# An antibody Fv against a Herbaspirillum WYL domain-containing protein

Target sequence, possibly a single domain of the protein: MVSCYEITAESSPFTFLVWCAANDAQWFVSGVEIRHSTIGKLFPKRSLPGRYSSRPLALARGIHWCESVAYQLLEADVPEVPEEFVPPRARIIREMR

Starting Fv: VH: QVQLQESGPGLVKPSETLSLTCTVSGFSQTYRIIHWVRQAPGKGLEWLGVIGLEDDKNYNTPFTSRLTISVDTSKNQFSLKLSSVTAADTAVYYCARETGTGLYHWGQGTLVTVSS VL: EIVLTQSPDFQSVTPKEKVTITCRASQSLGKSMHWYQQKPDQSPKLLIKHTSKLLSGIPSRFSGSGSGTDFTLTINSLEAEDAATYYCQQSKKAPITFGQGTKLEIK

Backbone model:
Amino acid sequence: MVSCYEITAESSPFTFLVWCAANDAQWFVSGVEIRHSTIGKLFPKRSLPGRYSSRPLALARGIHWCESVAYQLLEADVPEVPEEFVPPRARIIREMR
Amino acid sequence: QVQLQESGPGLVKPSETLSLTCTVSGFSQTYRIIHWVRQAPGKGLEWLGVIGLEDDKNYNTPFTSRLTISVDTSKNQFSLKLSSVTAADTAVYYCARETGTGLYHWGQGTLVTVSS
Amino acid sequence: EIVLTQSPDFQSVTPKEKVTITCRASQSLGKSMHWYQQKPDQSPKLLIKHTSKLLSGIPSRFSGSGSGTDFTLTINSLEAEDAATYYCQQSKKAPITFGQGTKLEIK
Repeated sequence: MVSCYEITAESSPFTFLVWCAANDAQWFVSGVEIRHSTIGKLFPKRSLPGRYSSRPLALARGIHWCESVAYQLLEADVPEVPEEFVPPRARIIREMR
Repeated sequence: QVQLQESGPGLVKPSETLSLTCTVSGFSQTYRIIHWVRQAPGKGLEWLGVIGLEDDKNYNTPFTSRLTISVDTSKNQFSLKLSSVTAADTAVYYCARETGTGLYHWGQGTLVTVSS
Repeated sequence: EIVLTQSPDFQSVTPKEKVTITCRASQSLGKSMHWYQQKPDQSPKLLIKHTSKLLSGIPSRFSGSGSGTDFTLTINSLEAEDAATYYCQQSKKAPITFGQGTKLEIK
């Protein structure tokens, strides 16, 4: 079974898509995408290493990975905290059908 | 500190291809998003397109048949080619780096004149 | 395509006075609006991102507000170095578009 999640945040140009799958009772991130409001998909869908005991743990790993990539896109040599990098508590997580 | 610099010929003949390079430096990150914007003399700003990593890109509608934006990641260079130019393509051409959808880092611009 | 219409096109202003520039969008932007300053023979300079977020190094006399379709750039006490052309820009939807510009001169 594969579950897909869409993660958005106000004032962010990024939308994350995270796919979580299970194999032998272990969960993993089977895919991630980062979509930009004007470019679209920033790179080909890729899976992430790691196995987890639950779907929420795999999802959290996928979100964290996407957040660190987005932060790097926003932080390079800019002297201010990026307002567009919304804190986790401001995220909207929606399971896709 | 991030620096962007446009380079290319200042004069291009009508019907030929305008070719520009944007050299980027000062990054410690792997990822970057670069836009191209132009400004005809005495006129406003016109967005041409954007490129992310690899070949993920989007062009402004009037330019989709004539414009090519590309990147050479080994050289941190971004290229713009605009084919079949006319006098209407005379402008200062800028490359700019997006930071949170705003264009924070701009090159100094390079004037391209289309003339016989 | 989202059209941005600025008002006024041109304004001559006395130093120390308050200046208000408006930008109206043909479609709702939420807060995906940015403001730039451009002086003659210079590249545009980002002043404000996401409607109201002042960039580091930009004087506090600059502020931005609005949401949806109506946005405002305010300069509370105009200084001589603020003479420039100001542009709004939306990033809600491709293609990215700019307003036509507002030129401020100091009187």

The site on the target combined hydrophobic side chains, including Ile39, Leu42, Phe43 and Leu73, with a polar stretch from His36 to Thr38 and acidic residues between Glu75 and Glu84. All structures and binding effects were computed from models of the complex, not measured.

Antibody residues are labelled heavy or light and numbered sequentially along each chain. Each step altered the working design, the best one so far.

## The second loops and their neighbours

Step 1 paired heavy Thr99Ile in CDR-H3 with light Ser56Tyr in CDR-L2, and predicted affinity stayed about level. The starting Fv had no reliable placement on the target, and these bulkier side chains did not supply one. Neither was kept.

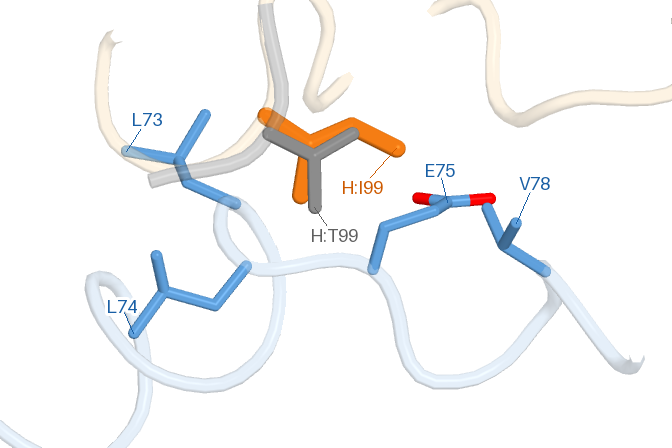
Heavy Thr99Ile near target Leu73, Leu74, Glu75 and Val78, with the old side chain gray, the new one orange and target residues blue. In every panel, a dashed line is a polar contact in that particular model; only those that persist from model to model count as bonds in the text.

Step 2, heavy Leu53Thr in CDR-H2, left computed binding essentially unchanged. Docking remained uncertain with the smaller, more polar residue, so leucine stayed.

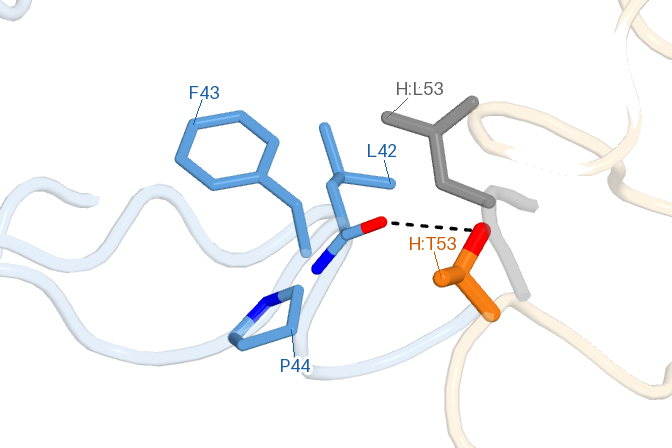
Heavy Leu53Thr near target Leu42, Phe43 and Pro44.

Step 3 made heavy Gly52Phe in CDR-H2, and predicted affinity rose. The Fv now had a credible pose, with the new ring against target Leu42, Phe43 and Leu73. Glycine has no side chain to bury, so covering this hydrophobic patch probably gave the antibody an anchor. The replacement entered the working design.

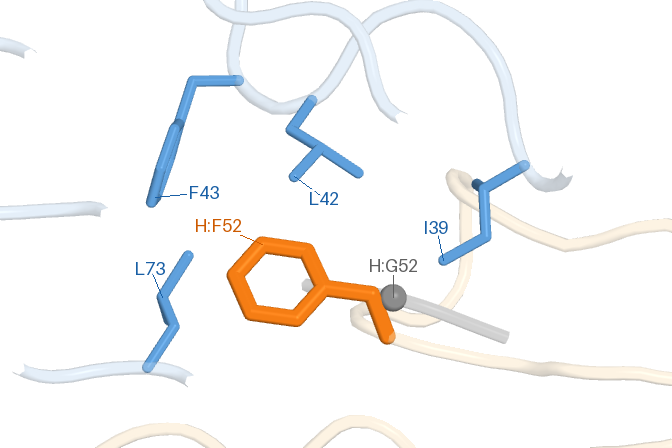
Heavy Gly52Phe with target Ile39, Leu42, Phe43 and Leu73.

## Around target His36, Thr38 and Ile39

Step 4 combined heavy His35Thr in CDR-H1, heavy Gly100Ala in CDR-H3 and light Ser56Thr, with a strongly negative predicted effect. Heavy His35 had grazed target Thr38, heavy Gly100 had grazed target Leu74, and light Ser56 had rested on target Pro79. The variant could no longer be placed reliably and was dropped. Those modest contacts did not reveal which replacement was responsible.

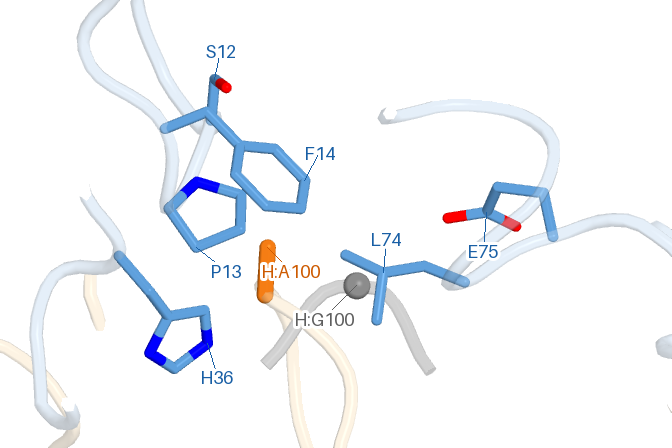
Heavy Gly100Ala laid onto the earlier pose, near target Pro13, Phe14, His36 and Leu74.

With heavy Asn58His in CDR-H2, step 5 sent computed binding sharply down. The asparagine had hydrogen-bonded to the backbone of target Thr38, whereas the histidine variant had no dependable pose. The larger ring may have fitted poorly so close to that backbone, and asparagine was retained.

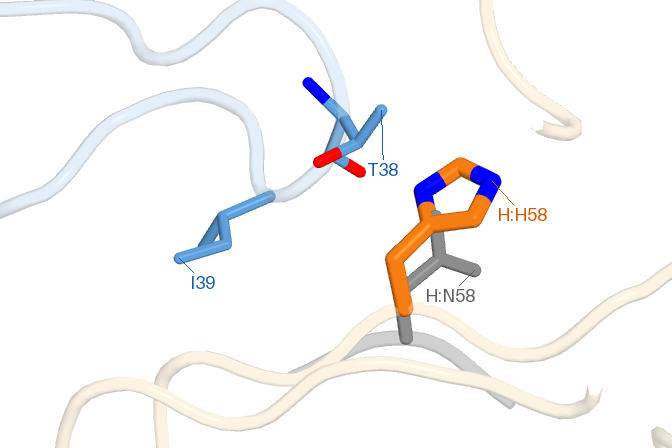
Heavy Asn58His beside target Thr38 and Ile39.

Step 6 tried heavy Glu98Asp in CDR-H3, and predicted affinity fell steeply. The glutamate had lain against target His36 and hydrogen-bonded to it; with aspartate, docking became uncertain. Aspartate has the same charge but is one carbon shorter, which suggested that reach mattered here. Glutamate stayed.

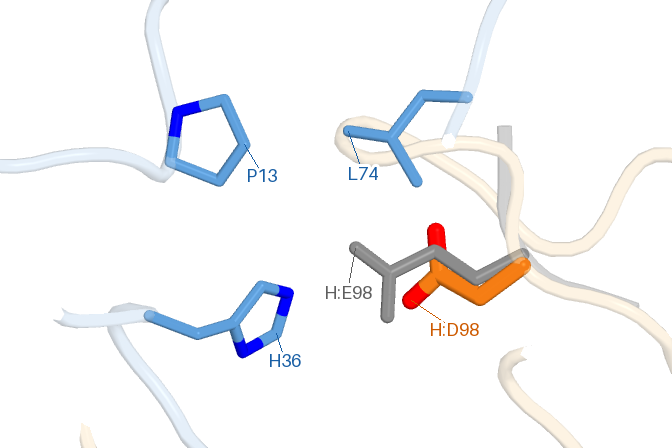
Heavy Glu98Asp laid onto the earlier pose, with target Pro13, His36 and Leu74.

Step 7 joined heavy Val50Glu and Phe52Tyr in CDR-H2 with heavy Arg97Tyr in CDR-H3, and the variant was predicted to bind far worse. Heavy Val50 had covered target Ile39, heavy Phe52 had occupied the hydrophobic patch, and heavy Arg97 had skimmed target Leu73, Leu74, Asp77 and Val78. No trustworthy pose remained, and the set was discarded. Burying a carboxylate or hydroxyl against nonpolar residues could have been costly, although no replacement was tested alone.

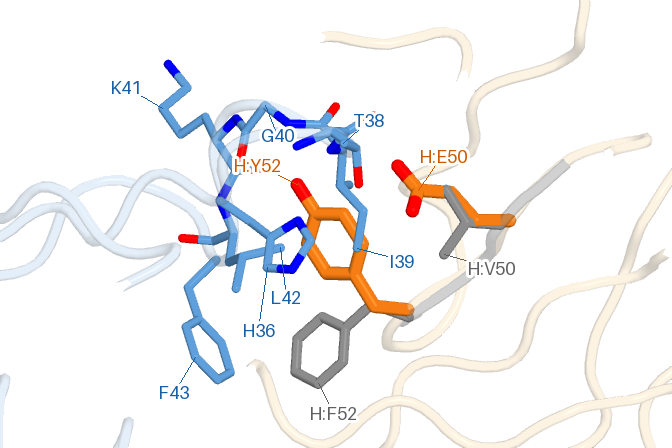
Heavy Phe52Tyr and Val50Glu laid onto the earlier pose, near target Thr38, Ile39, Leu42 and Phe43.

## The acidic stretch and the rim of the site

Step 8, light Lys49Arg in the framework, had a neutral predicted effect. A salt bridge to target Glu80 gave way to one with target Glu83, apparently an even trade. The working design kept lysine.

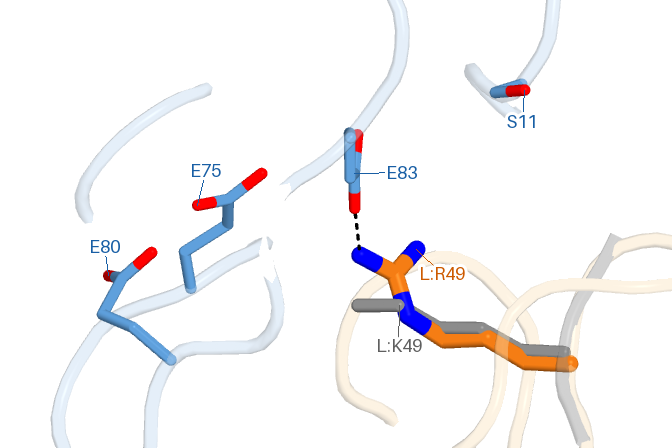
Light Lys49Arg with target Ser11, Glu75, Glu80 and Glu83.

Step 9 introduced heavy Tyr31Gly in CDR-H1, heavy Asp56Ala in CDR-H2 and light Ser91Thr in CDR-L3, and predicted affinity rose greatly. Heavy Tyr31 had leaned on target Phe43 and Leu73, while glycine only brushed the latter. Heavy residue 56 still met target Leu42, and light residue 91 kept its backbone hydrogen bond to target Ser37.

Elsewhere, heavy Ile33 gained contact with target Phe14 and heavy Arg97 formed a salt bridge with target Glu75, while heavy Val2 and Ser28 let go of target Asp77. Removing a charge beside target Leu42 may have helped, but the credit could not be divided. All three replacements were carried forward.

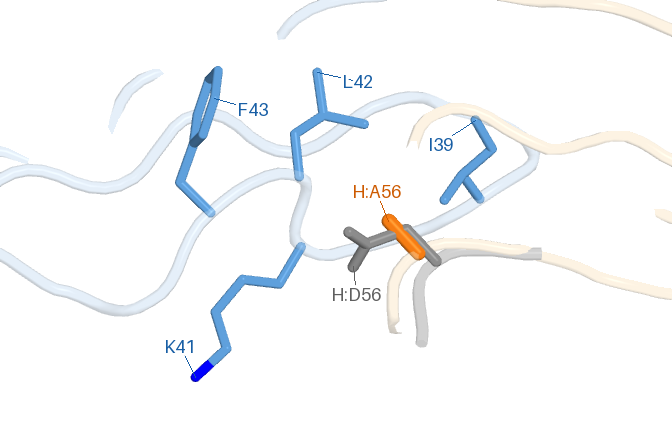
Heavy Asp56Ala near target Ile39, Lys41, Leu42 and Phe43.

After heavy Thr99Val in step 10, computed binding hardly moved. Threonine had lightly touched target Leu74 and Glu75; valine, similar in shape but nonpolar, reached only the leucine. Light Lys49 gained a salt bridge to target Glu84, perhaps offsetting the loss of the recent heavy Ile33 and Arg97 contacts. Valine was not adopted.

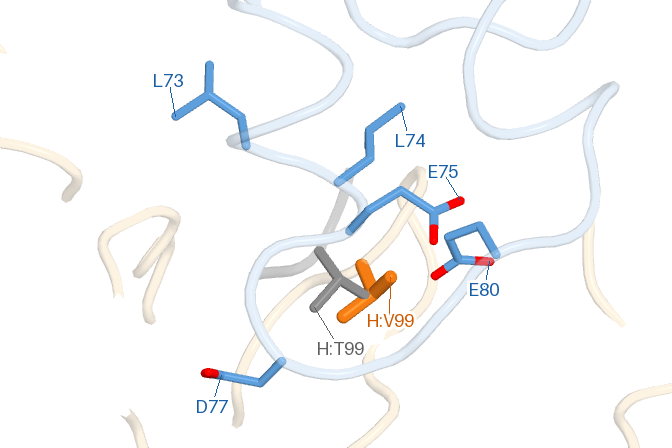
Heavy Thr99Val near target Leu73, Leu74, Glu75 and Asp77.

Step 11 grouped heavy Asn58Ser, heavy Arg97Gln and light Ser56Ile, and the variant was predicted to bind about as well. Heavy Ser58 preserved the hydrogen bond to the target Thr38 backbone, consistent with a small polar residue suiting that position. Heavy Gln97 exchanged the salt bridge with target Glu75 for a hydrogen bond to target Asp77. Light Ile56 lay against target Glu80, where serine had grazed target Val81. Extra packing appeared on target Thr38 and Asp77, but light Thr91 lost its bond to target Ser37. The set was not kept.

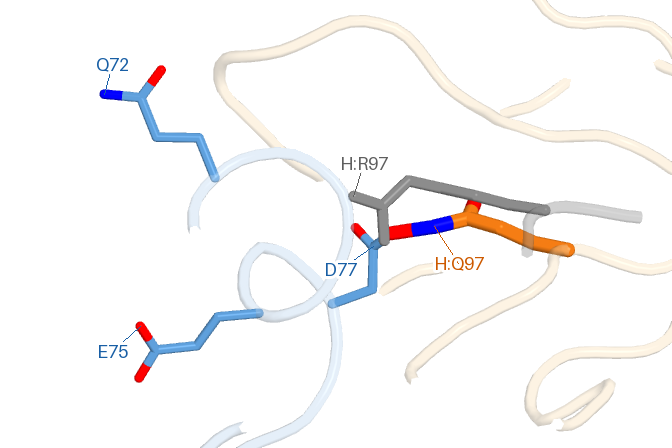
Heavy Arg97Gln with target Gln72, Glu75 and Asp77.

Step 12 tested heavy Arg97Asn alone, and predicted affinity held steady. Asparagine made no lasting target contact, so the arginine's packing and salt bridge with target Glu75 seemed to contribute little overall. The working design was unchanged.

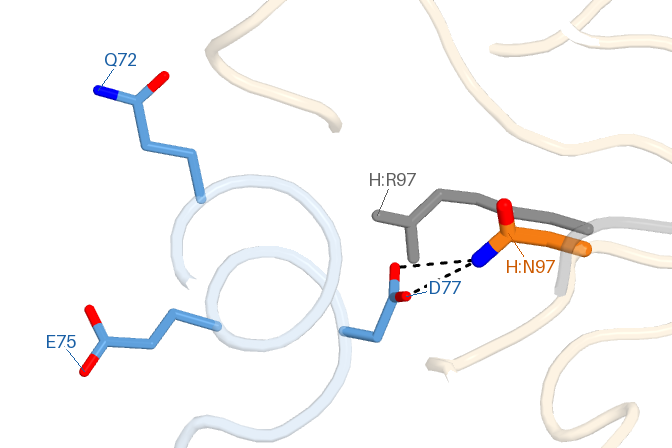
Heavy Arg97Asn with target Gln72, Glu75 and Asp77.

Step 13 paired heavy Thr30Glu in CDR-H1 with light Ile96Val in CDR-L3, and computed binding went up. Heavy residue 30 lost a faint contact with target Gln72, while light Val96 sat against target Thr38 as isoleucine had. Light Lys31 newly met target Glu10. These small differences did not clearly explain the gain, and both replacements were carried forward.

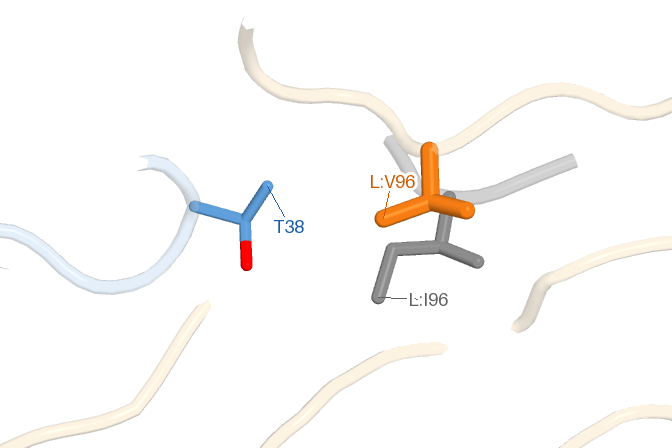
Light Ile96Val beside target Thr38.

## The heavy loops across the site

For step 14, heavy Gly100Asn, the predicted effect was negligible. Glycine had been in marginal contact with target Pro13, Leu74 and Glu84, and asparagine only with the leucine. Light His50 also lost its hydrogen bond to the target Ser11 backbone. The position apparently had room for a side chain, but glycine stayed.

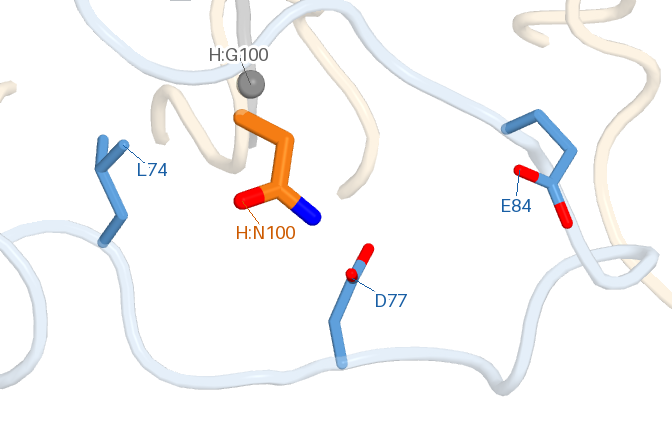
Heavy Gly100Asn near target Leu74, Asp77 and Glu84.

Step 15 combined heavy Gly26Arg and Ile33Trp in CDR-H1 with heavy Tyr104Phe in CDR-H3, and predicted affinity fell sharply. Heavy Ile33 had just reached target Phe14, His36 and Ile39; tryptophan pressed against target His36, Ile39 and Leu73. Heavy residue 26 lost its slight contact with target Asp77, and heavy residue 104 left target Val78.

The Fv shifted, separating heavy Thr101 from target Pro13 and light His50 from target Ser11. The bulky tryptophan may have displaced it, though the other replacements could also have contributed. All were discarded.

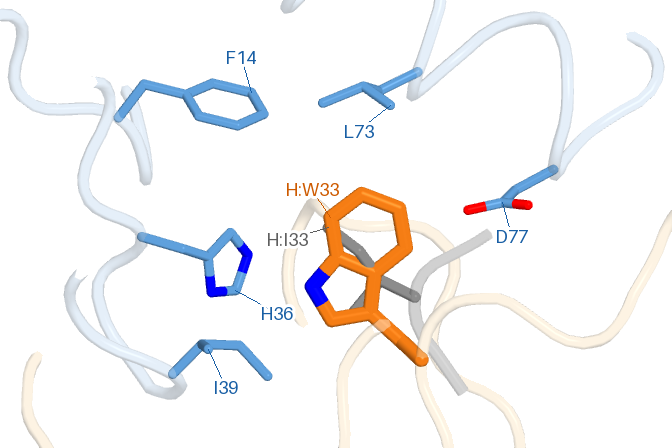
Heavy Ile33Trp with target Phe14, His36, Ile39 and Leu73.

Step 16 made heavy Phe52Asp, Leu53Asp and Tyr104Arg, and computed binding went far down. Heavy Asp52 only skimmed target Ile39 and Leu42, giving up the ring's packing, and heavy residue 53 lost its faint contacts with target Leu42 and Phe43. Heavy Arg104 traded packing on target Val78 for a salt bridge to target Glu80. Carboxylates facing the hydrophobic patch were a plausible cause, though not an isolated one. None of these replacements was kept.

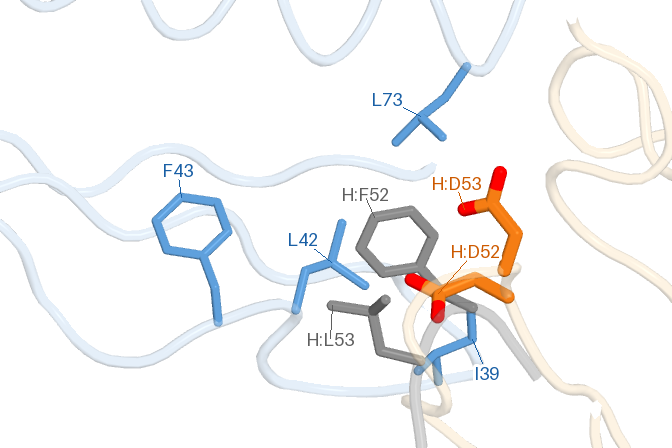
Heavy Phe52Asp and Leu53Asp near target Ile39, Leu42, Phe43 and Leu73.

## The whole interface

The best design came from step 13 and carried heavy Thr30Glu, Tyr31Gly, Gly52Phe and Asp56Ala with light Ser91Thr and Ile96Val. It was predicted to bind far better than the start, with moderate confidence in the modelled interface.

Final Fv: VH: QVQLQESGPGLVKPSETLSLTCTVSGFSQEGRIIHWVRQAPGKGLEWLGVIFLEDAKNYNTPFTSRLTISVDTSKNQFSLKLSSVTAADTAVYYCARETGTGLYHWGQGTLVTVSS VL: EIVLTQSPDFQSVTPKEKVTITCRASQSLGKSMHWYQQKPDQSPKLLIKHTSKLLSGIPSRFSGSGSGTDFTLTINSLEAEDAATYYCQQTKKAPVTFGQGTKLEIK

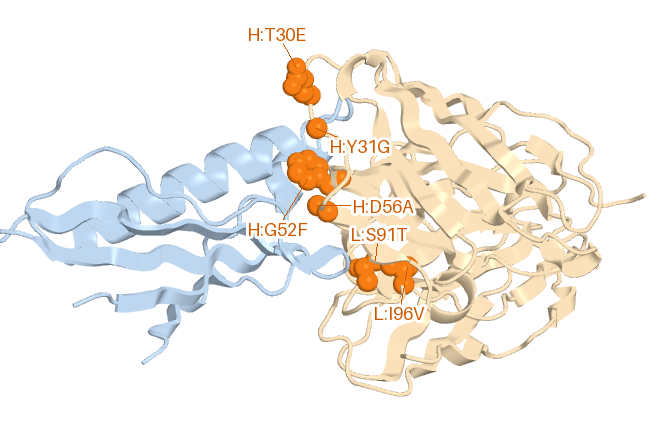
The final complex, with the target pale blue, the Fv pale orange and side chains that differ from the start as orange spheres.

The predictions favored a nonpolar CDR-H2 face: an aromatic heavy Phe52 on target Leu42, Phe43 and Leu73, flanked by compact heavy Val50 on target Ile39 and heavy Ala56 on target Leu42. They also favored glutamate's reach at heavy 98 for target His36, and a small hydrogen-bonding residue, asparagine or perhaps serine, at heavy 58 for the target Thr38 backbone.

Around this core, heavy Thr101 and Tyr104 covered target Pro13 and Val78, and the small light Ala94 and Val96 met target Thr38. Light Thr91 hydrogen-bonded to target Ser37, and light His50 to target Ser11 and Glu84.

The predictions argued against histidine at heavy 58 and aspartate at heavy 98. Less directly, because the replacements came in groups, they disfavored acidic residues at heavy 50, 52 and 53 and a bulky ring at heavy 33. Rearranging salt bridges along the target's acidic stretch made little difference to predicted affinity.